# Minibinder mutations against UPF0102 protein CRD60_02995

The target was the Bifidobacterium UPF0102 protein CRD60_02995.

Target sequence: MTNTSKTTATVKSPAPQSPADASTQALAGLLTDPSVSSRQLGRLGEQYARSWLEEQGWRILDHNWHSRYGELDLVALDPQGLLVFVEVKTRRSKLYGSPQEAITAHKRLTLRRAGVQWLMDPENHVAHTGSSFDVIAVSVHQGQVHLNHIREAF

Starting binder: MKKKKKKRKRKIKLLLEILEILEEELKELLEAAPENGGEPSTEEIKEFIELYSEFERRFKKFR

Here is the predicted structure of the unmutated complex.
Amino acid sequence: MTNTSKTTATVKSPAPQSPADASTQALAGLLTDPSVSSRQLGRLGEQYARSWLEEQGWRILDHNWHSRYGELDLVALDPQGLLVFVEVKTRRSKLYGSPQEAITAHKRLTLRRAGVQWLMDPENHVAHTGSSFDVIAVSVHQGQVHLNHIREAF
Amino acid sequence: MKKKKKKRKRKIKLLLEILEILEEELKELLEAAPENGGEPSTEEIKEFIELYSEFERRFKKFR
């Protein structure tokens, strides 16, 4: 009952010949490239999390949404219609299974503030059952990508 | 005719949803995370009050 296979953001028929889209598998390959800078790693991690959620039936509503009070990495509807603000953290670790770092109190305030601003924006009115703030931790270690999705992180 | 009542229910539901987010932030400000060594700063309290004031102004116009 909670699984929805339909998204209104379905990609249209083929565009120009240049490759523009990356799959979750291709993004995992880029993430494991040791030459990728820390800045690029963060951007790739966000793209990876977005692609992974879409494969799970989530509908991505916004990414890198800016307000004057903060930025939201991803805004999405889960398959049950819950509106979810997702913070994506990406890291390399030499230790397998390194603990995920907690979100600081200041960052939680910033994210809640941005979430309220997103909800109050008339252009963002979408039917939803409620909201939550999640964290997706993307860890790259020994040529493998691990994803941990922490629901209701704060 | 009945659409206006349904739209108002949706606005009230959104209001309550935002209030829950604000309540969680207020709880966190009041409880400060002592294991992290910090209490909420004056600036964090001011930012919360500003956000609450903006929310209040926006939703009061729908009386």
């Amino acid at each position: 009952m909670t699984n929805t296979s339909k998204t209104t953001a379905t990609v249209k028929s083929p565009a120009p010949q240049s490759p523009a889209d990356a799959s979750t598998q291709a993004l995992a390959g880029l993430l494991t490239d040791p030459s990728v800078s820390s800045r690029q790693l963060g951007r790739l991690g966000e793209q990876y999390a977005r692609s992974w959620l879409e494969e799970q039936g989530w509908r991505i509503l916004d990414h890198n949404w800016h307000s004057r009070y903060g930025e939201l990495d991803l805004v999405a509807l889960d398959p049950q219609g819950l509106l979810v603000f997702v913070e994506v953290k990406t890291r390399r670790s030499k230790l397998y299974g390194s603990p995920q770092e907690a979100i600081t109190a200041h960052k939680r305030l910033t994210l809640r503030r941005a979430g309220v601003q997103w909800l109050m924006d008339p252009e963002n009115h979408v039917a939803h059952t409620g909201s939550s703030f999640d964290v997706i931790a993307v860890s790259v270690h020994q040529g493998q990508v691990h994803l941990n999705h922490i629901r209701e992180a704060f | 005719m009945k659409k206006k009542k349904k739209k108002r229910k949706r606005k009230i539901k959104l209001l309550l949803e935002i209030l829950e987010i604000l309540e969680e932030e207020l709880k966190e400000l009041l409880e400060a995370a002592p294991e992290n060594g910090g209490e909420p700063s004056t600036e964090e309290i001011k930012e919360f009050i500003e956000l609450y004031s903006e929310f209040e102004r926006r939703f009061k116009k729908f009386r």

All structures and binding effects here were computed, and none was tested experimentally.

## Leu22→Gln and Glu24→Arg

On the binder's first helix, Leu22 grazed target Val116 and Glu24 grazed target Arg112. Mutating both was predicted to be severely damaging, and the starting binder remained the parent sequence. No reliable pose emerged; charge repulsion from target Arg112 may have contributed.

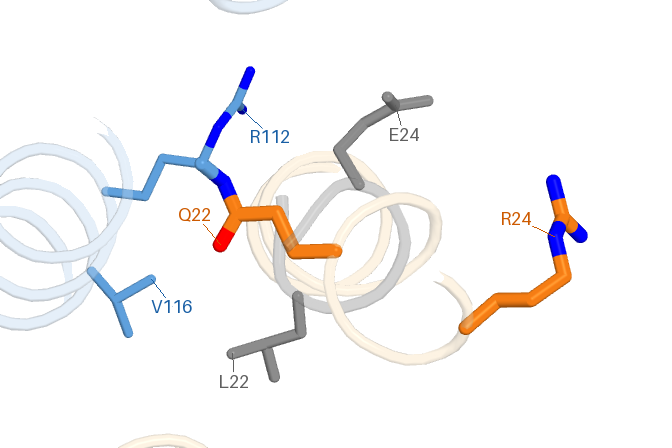
Leu22→Gln and Glu24→Arg near Arg112 and Val116, with old side chains gray, new ones orange and target residues blue. Each close-up shows one of several predicted models, with close polar atoms joined by dashes; the text goes by what most predictions agree on, which may be fewer bonds.

## Phe55→Trp and Arg58→His

Both second-helix residues rested on target Met120, and Arg58 hydrogen-bonded to its backbone. The pair was predicted to be tolerated, without gain, and was not kept. Trp55 only brushed the methionine, while His58 packed against it without the hydrogen bond, suggesting that bond was dispensable.

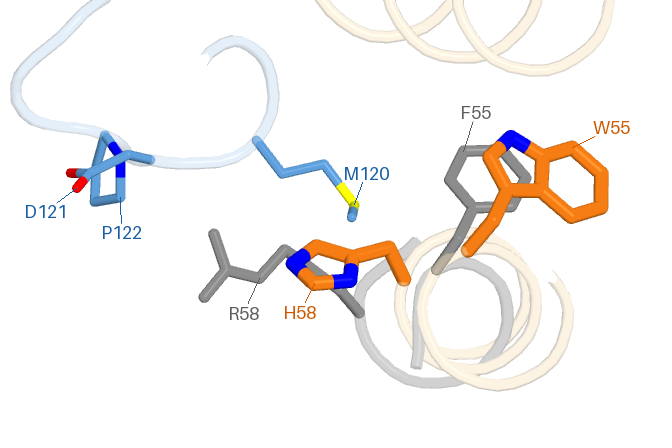
Phe55→Trp and Arg58→His beside target Met120, Asp121 and Pro122.

## Glu54→Phe and Arg58→Ser

Glu54 hydrogen-bonded to target Gln117 and, like Arg58, touched target Met120. Computed binding went down. Phe54 lay against target Tyr69, Val116 and Gln117, and Ser58 still reached Met120, but the new packing apparently did not offset the lost polar contacts.

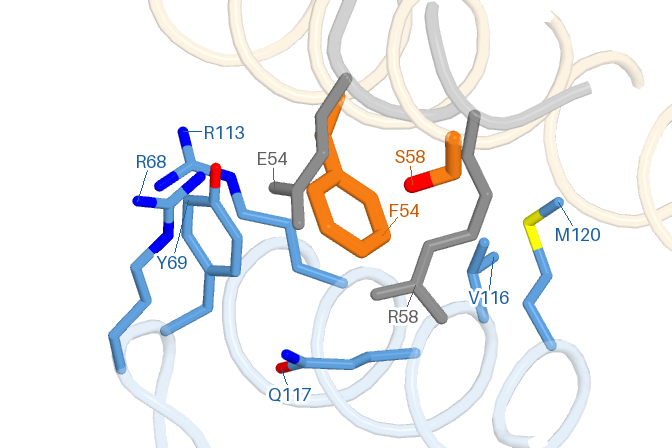
Glu54→Phe and Arg58→Ser near target Tyr69, Gln117 and Met120, with the old binder laid onto the new pose.

## Ala32→Ile and Phe55→Tyr

Ala32, on the first helix, had no steady contact, while Phe55 leaned on target Met120. This candidate was predicted to bind more tightly and became the parent sequence. Ile32 reached target Ala105 and Leu109, and Tyr55 stayed on Met120. Added hydrophobic contact was a plausible cause, though neither mutation was tried alone.

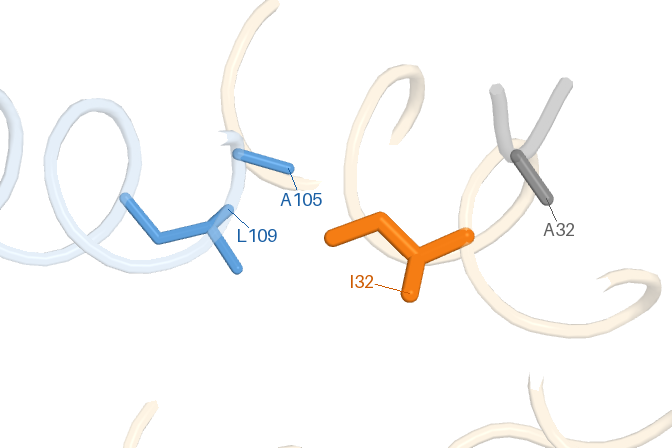
Ala32→Ile beside target Ala105 and Leu109.

## Glu25→Arg and Glu54→Arg

Glu25 touched target Leu109 and formed salt bridges with Arg112 and Arg113; Glu54 met target Gln117 and Met120. The result was a large predicted loss. The model found no dependable pose, probably because two positive charges now faced an arginine-rich surface.

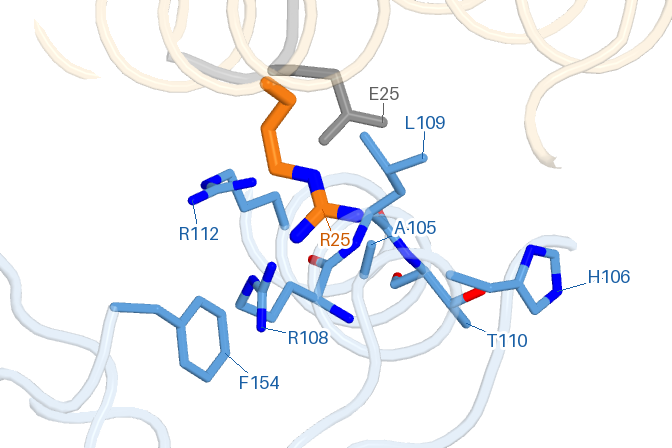
Glu25→Arg near target Leu109 and Arg112, with the variant laid onto the parent's pose.

## Leu14→His and Glu44→Tyr

Leu14, on the first helix, packed against target Leu119. Glu44, on the second, hydrogen-bonded to target His106 and paired with Arg113. The predicted effect was negative. Both replacements kept those partners and made hydrogen bonds, but the salt bridge to Arg113 disappeared, as did binder Glu25's to Arg112, which may have cost more.

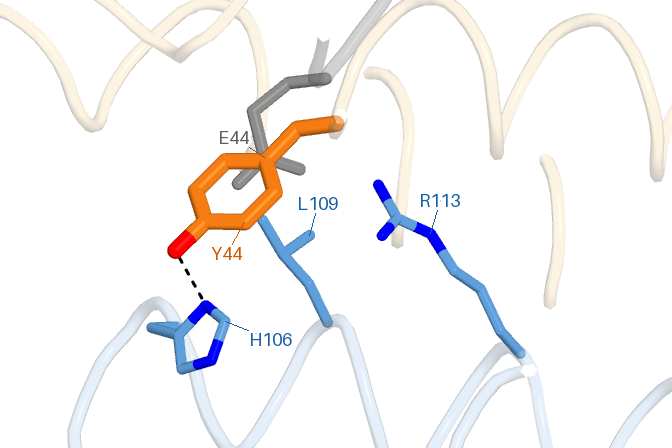
Glu44→Tyr among target His106, Leu109 and Arg113.

## Glu54→Asp and Tyr55→Phe

Glu54 bonded to target Gln117, and both residues touched target Met120. The candidate was predicted to bind more weakly. The shorter Asp54 left both partners for a hydrogen bond to target Tyr69, while Phe55 stayed on Met120. Lost reach or the missing hydroxyl could have been responsible.

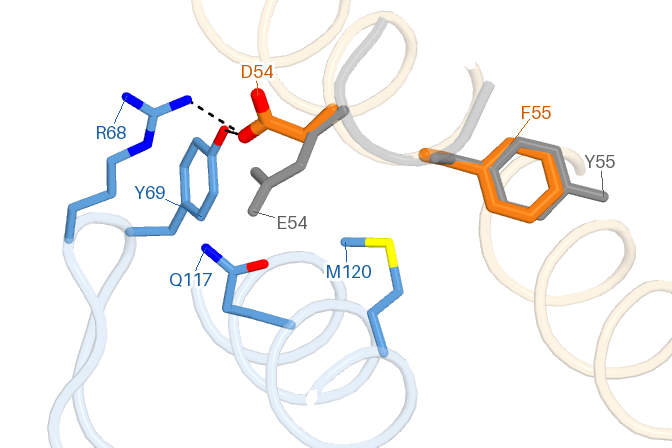
Glu54→Asp and Tyr55→Phe near target Tyr69, Gln117 and Met120.

## Leu51→Ile and Arg58→Val

Leu51, on the second helix, nestled against target Tyr69, Arg113 and Val116, its backbone hydrogen-bonding to Tyr69. Arg58 held target Met120. Computed binding fell. Both positions kept their packing but lost their hydrogen bonds, and these β-branched residues may also have suited the helix less well.

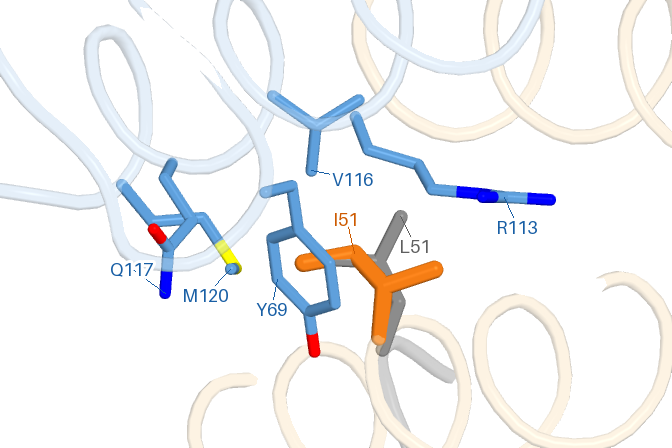
Leu51→Ile against target Tyr69, Arg113 and Val116.

## Ile32→Val and Leu51→Val

Ile32 covered target Ala105 and Leu109, and Leu51 sat among target Tyr69, Arg113 and Val116. Shortening both was predicted to be damaging. Val32 only skimmed Ala105, and Val51 kept its neighbors without the backbone hydrogen bond. The smaller side chains probably filled the interface less fully.

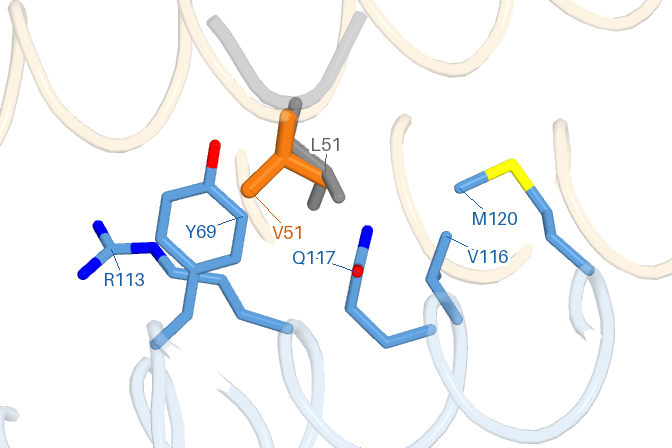
Leu51→Val near target Tyr69, Arg113 and Val116.

## Ile32→Leu and Leu51→Met

The same two residues, on the target's Ala105–Leu109 and Tyr69–Val116 patches, were exchanged for others of similar size. The outcome was a predicted loss. Leu32 touched only Ala105, Met51 lacked the bond to Tyr69, and binder Glu25 left target Arg112. Shape seemed to matter beyond hydrophobicity.

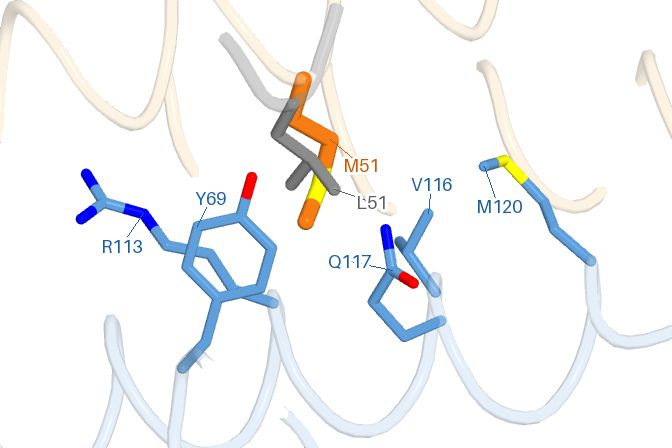
Leu51→Met beside target Tyr69, Arg113 and Val116.

## Glu17→Leu and Leu51→Lys

Glu17, on the first helix, hydrogen-bonded to target His128 and Ser131, while Leu51 packed by target Arg113 and Val116. Computed binding dropped sharply, and no credible pose remained. Leucine's side chain could not make those bonds, and lysine likely brought an unwelcome charge toward Arg113.

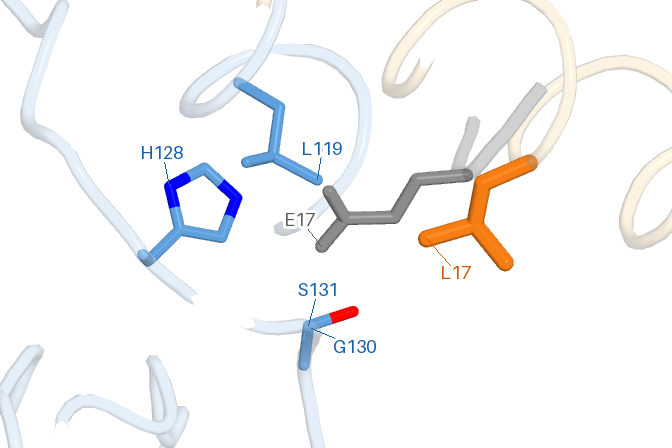
Glu17→Leu near target His128, Gly130 and Ser131, with the variant laid onto the parent's pose.

## Glu24→Tyr and Glu28→Gln

Glu24 lay against target Arg112, and Glu28, one turn along, formed salt bridges with target Arg108 and Arg112. The predicted effect was strongly negative. Tyr24 still touched Arg112, but Gln28 scarcely met Arg108 and Leu109, pointing to lost charge pairing as a likely cause.

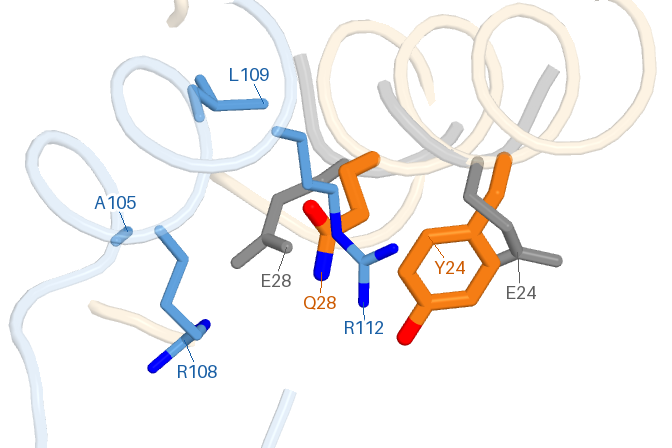
Glu24→Tyr and Glu28→Gln near target Arg108, Leu109 and Arg112.

## Ile21→Met and Glu44→Lys

Ile21, on the first helix, fitted against target Arg112, Val116 and Phe133; Glu44 engaged target His106 and Arg113. The candidate was predicted to bind far more weakly. Met21 shifted toward target Gly115 and Leu119, neighboring binder residues lost contacts, and Lys44 sat close to Arg113. Disturbed packing and repulsion may both have contributed.

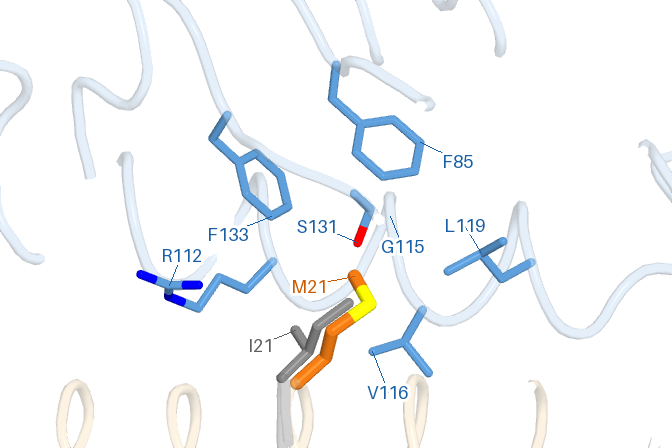
Ile21→Met among target Gly115, Val116, Leu119 and Phe133.

## Glu25→Trp and Leu51→Met

Glu25 paired with target Arg112 and Arg113, and Leu51 packed on target Tyr69, Arg113 and Val116. Computed binding declined. Trp25 lay across Leu109 and both arginines, while Met51 moved toward target Gln117 and Met120. Binder Glu28 and Ile32 lost touch with Leu109, perhaps crowded out by the large ring.

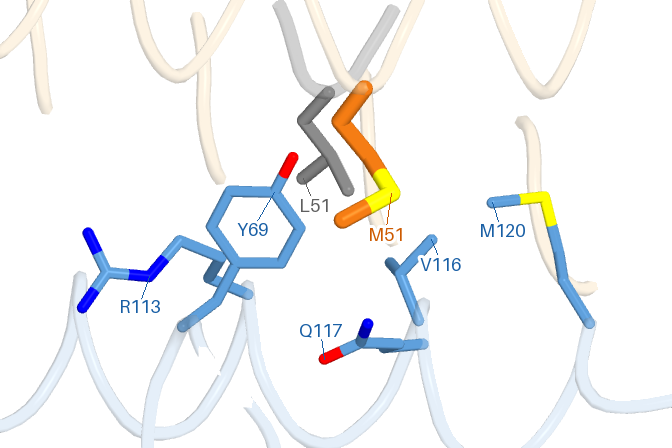
Leu51→Met near target Tyr69, Val116, Gln117 and Met120.

## Glu28→Asn and Glu50→Gln

Glu28 bridged target Arg108 and Arg112, and Glu50, on the second helix, paired with Arg68 in a target loop. Neutralizing both was predicted to be highly damaging. Asn28 hydrogen-bonded to Arg108 and the target's Ala105 backbone, and Gln50 to Arg68, but these were apparently poor substitutes for salt bridges.

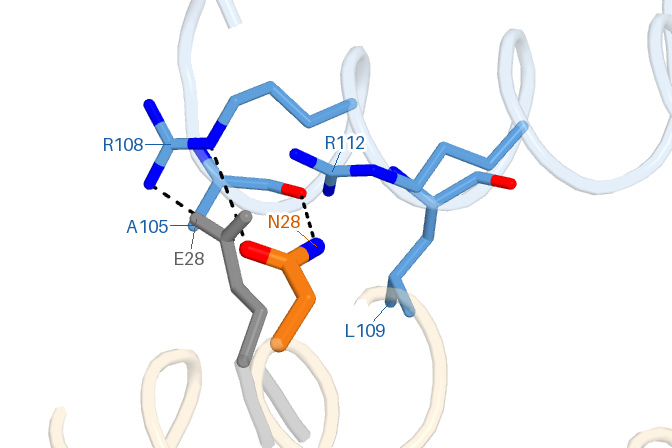
Glu28→Asn near target Ala105, Arg108, Leu109 and Arg112.

## Glu25→Ala and Leu29→Ile

Both first-helix residues touched target Leu109, and Glu25 also paired with target Arg112 and Arg113. The mutations were predicted to be advantageous, giving a new parent sequence. Ala25 rested on Arg112 and Ile29 on Leu109. Binder Glu31 gained a salt bridge with target Arg108, and Ile32 traded Leu109 for His106. The small, helix-favoring alanine may have let the helix settle differently, though its share could not be separated from Ile29's.

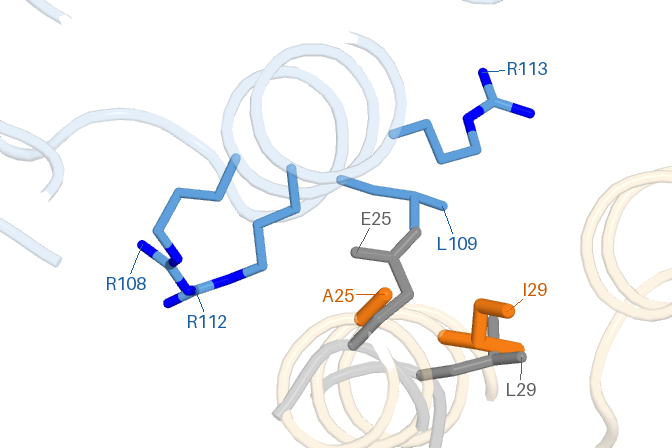
Glu25→Ala and Leu29→Ile near target Arg108, Leu109, Arg112 and Arg113.

## Glu17→Thr and Leu51→Tyr

Glu17 bonded to target His128 and Ser131, and Leu51 packed on target Tyr69, Arg113 and Val116. A large predicted loss followed. Thr17 held only His128, and Tyr51 left Tyr69 for Met120, bonding to Arg113's backbone. Threonine was probably too short, and tyrosine possibly too bulky.

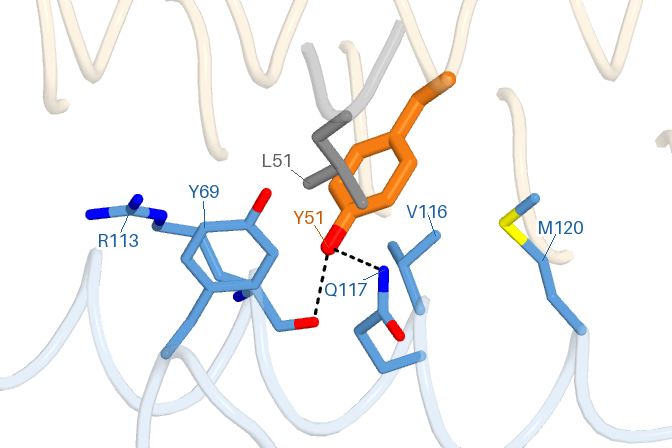
Leu51→Tyr among target Tyr69, Arg113, Val116 and Met120.

## Final design and target preferences

The best design carried Glu25→Ala, Leu29→Ile, Ala32→Ile and Phe55→Tyr. It had a confidently modeled interface and was predicted to bind much more tightly than the starting binder.

Final binder: MKKKKKKRKRKIKLLLEILEILEEALKEILEIAPENGGEPSTEEIKEFIELYSEYERRFKKFR

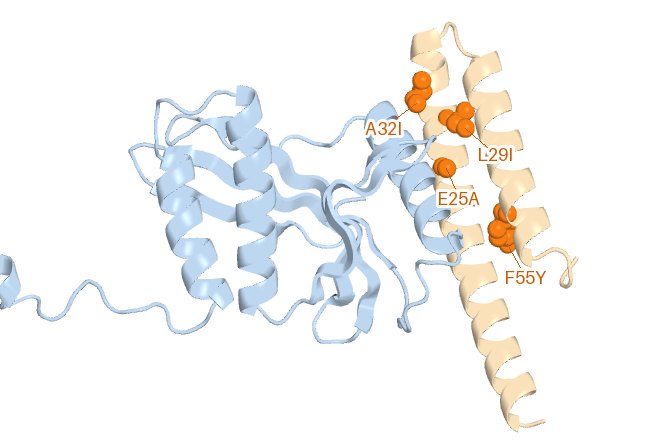
The final complex, with the target pale blue, the binder pale orange and mutated side chains as orange spheres.

Because mutations came in pairs, preferences at single positions were inferred. The predictions favored hydrophobic binder residues along the target helix: Ile29 and Ile32 over Ala105, His106 and Leu109; Leu14, Ile18, Ile21 and Leu51 around Val116, Leu119 and Phe133; and Tyr55, flanked by Arg58, on Met120. Every candidate that replaced Leu51 had lower computed binding.

They also favored binder glutamates at 28, 31, 47 and 54, facing target Arg108, Arg112, Arg113 and Arg68, and Glu17 reaching target His128 and Ser131. Not every salt bridge was needed, since position 25 did best as alanine, alongside Ile29. The predictions argued against new positive charge near the target's arginines, neutralizing Glu28, replacing Glu17, and bulky rings at binder positions 25 and 51.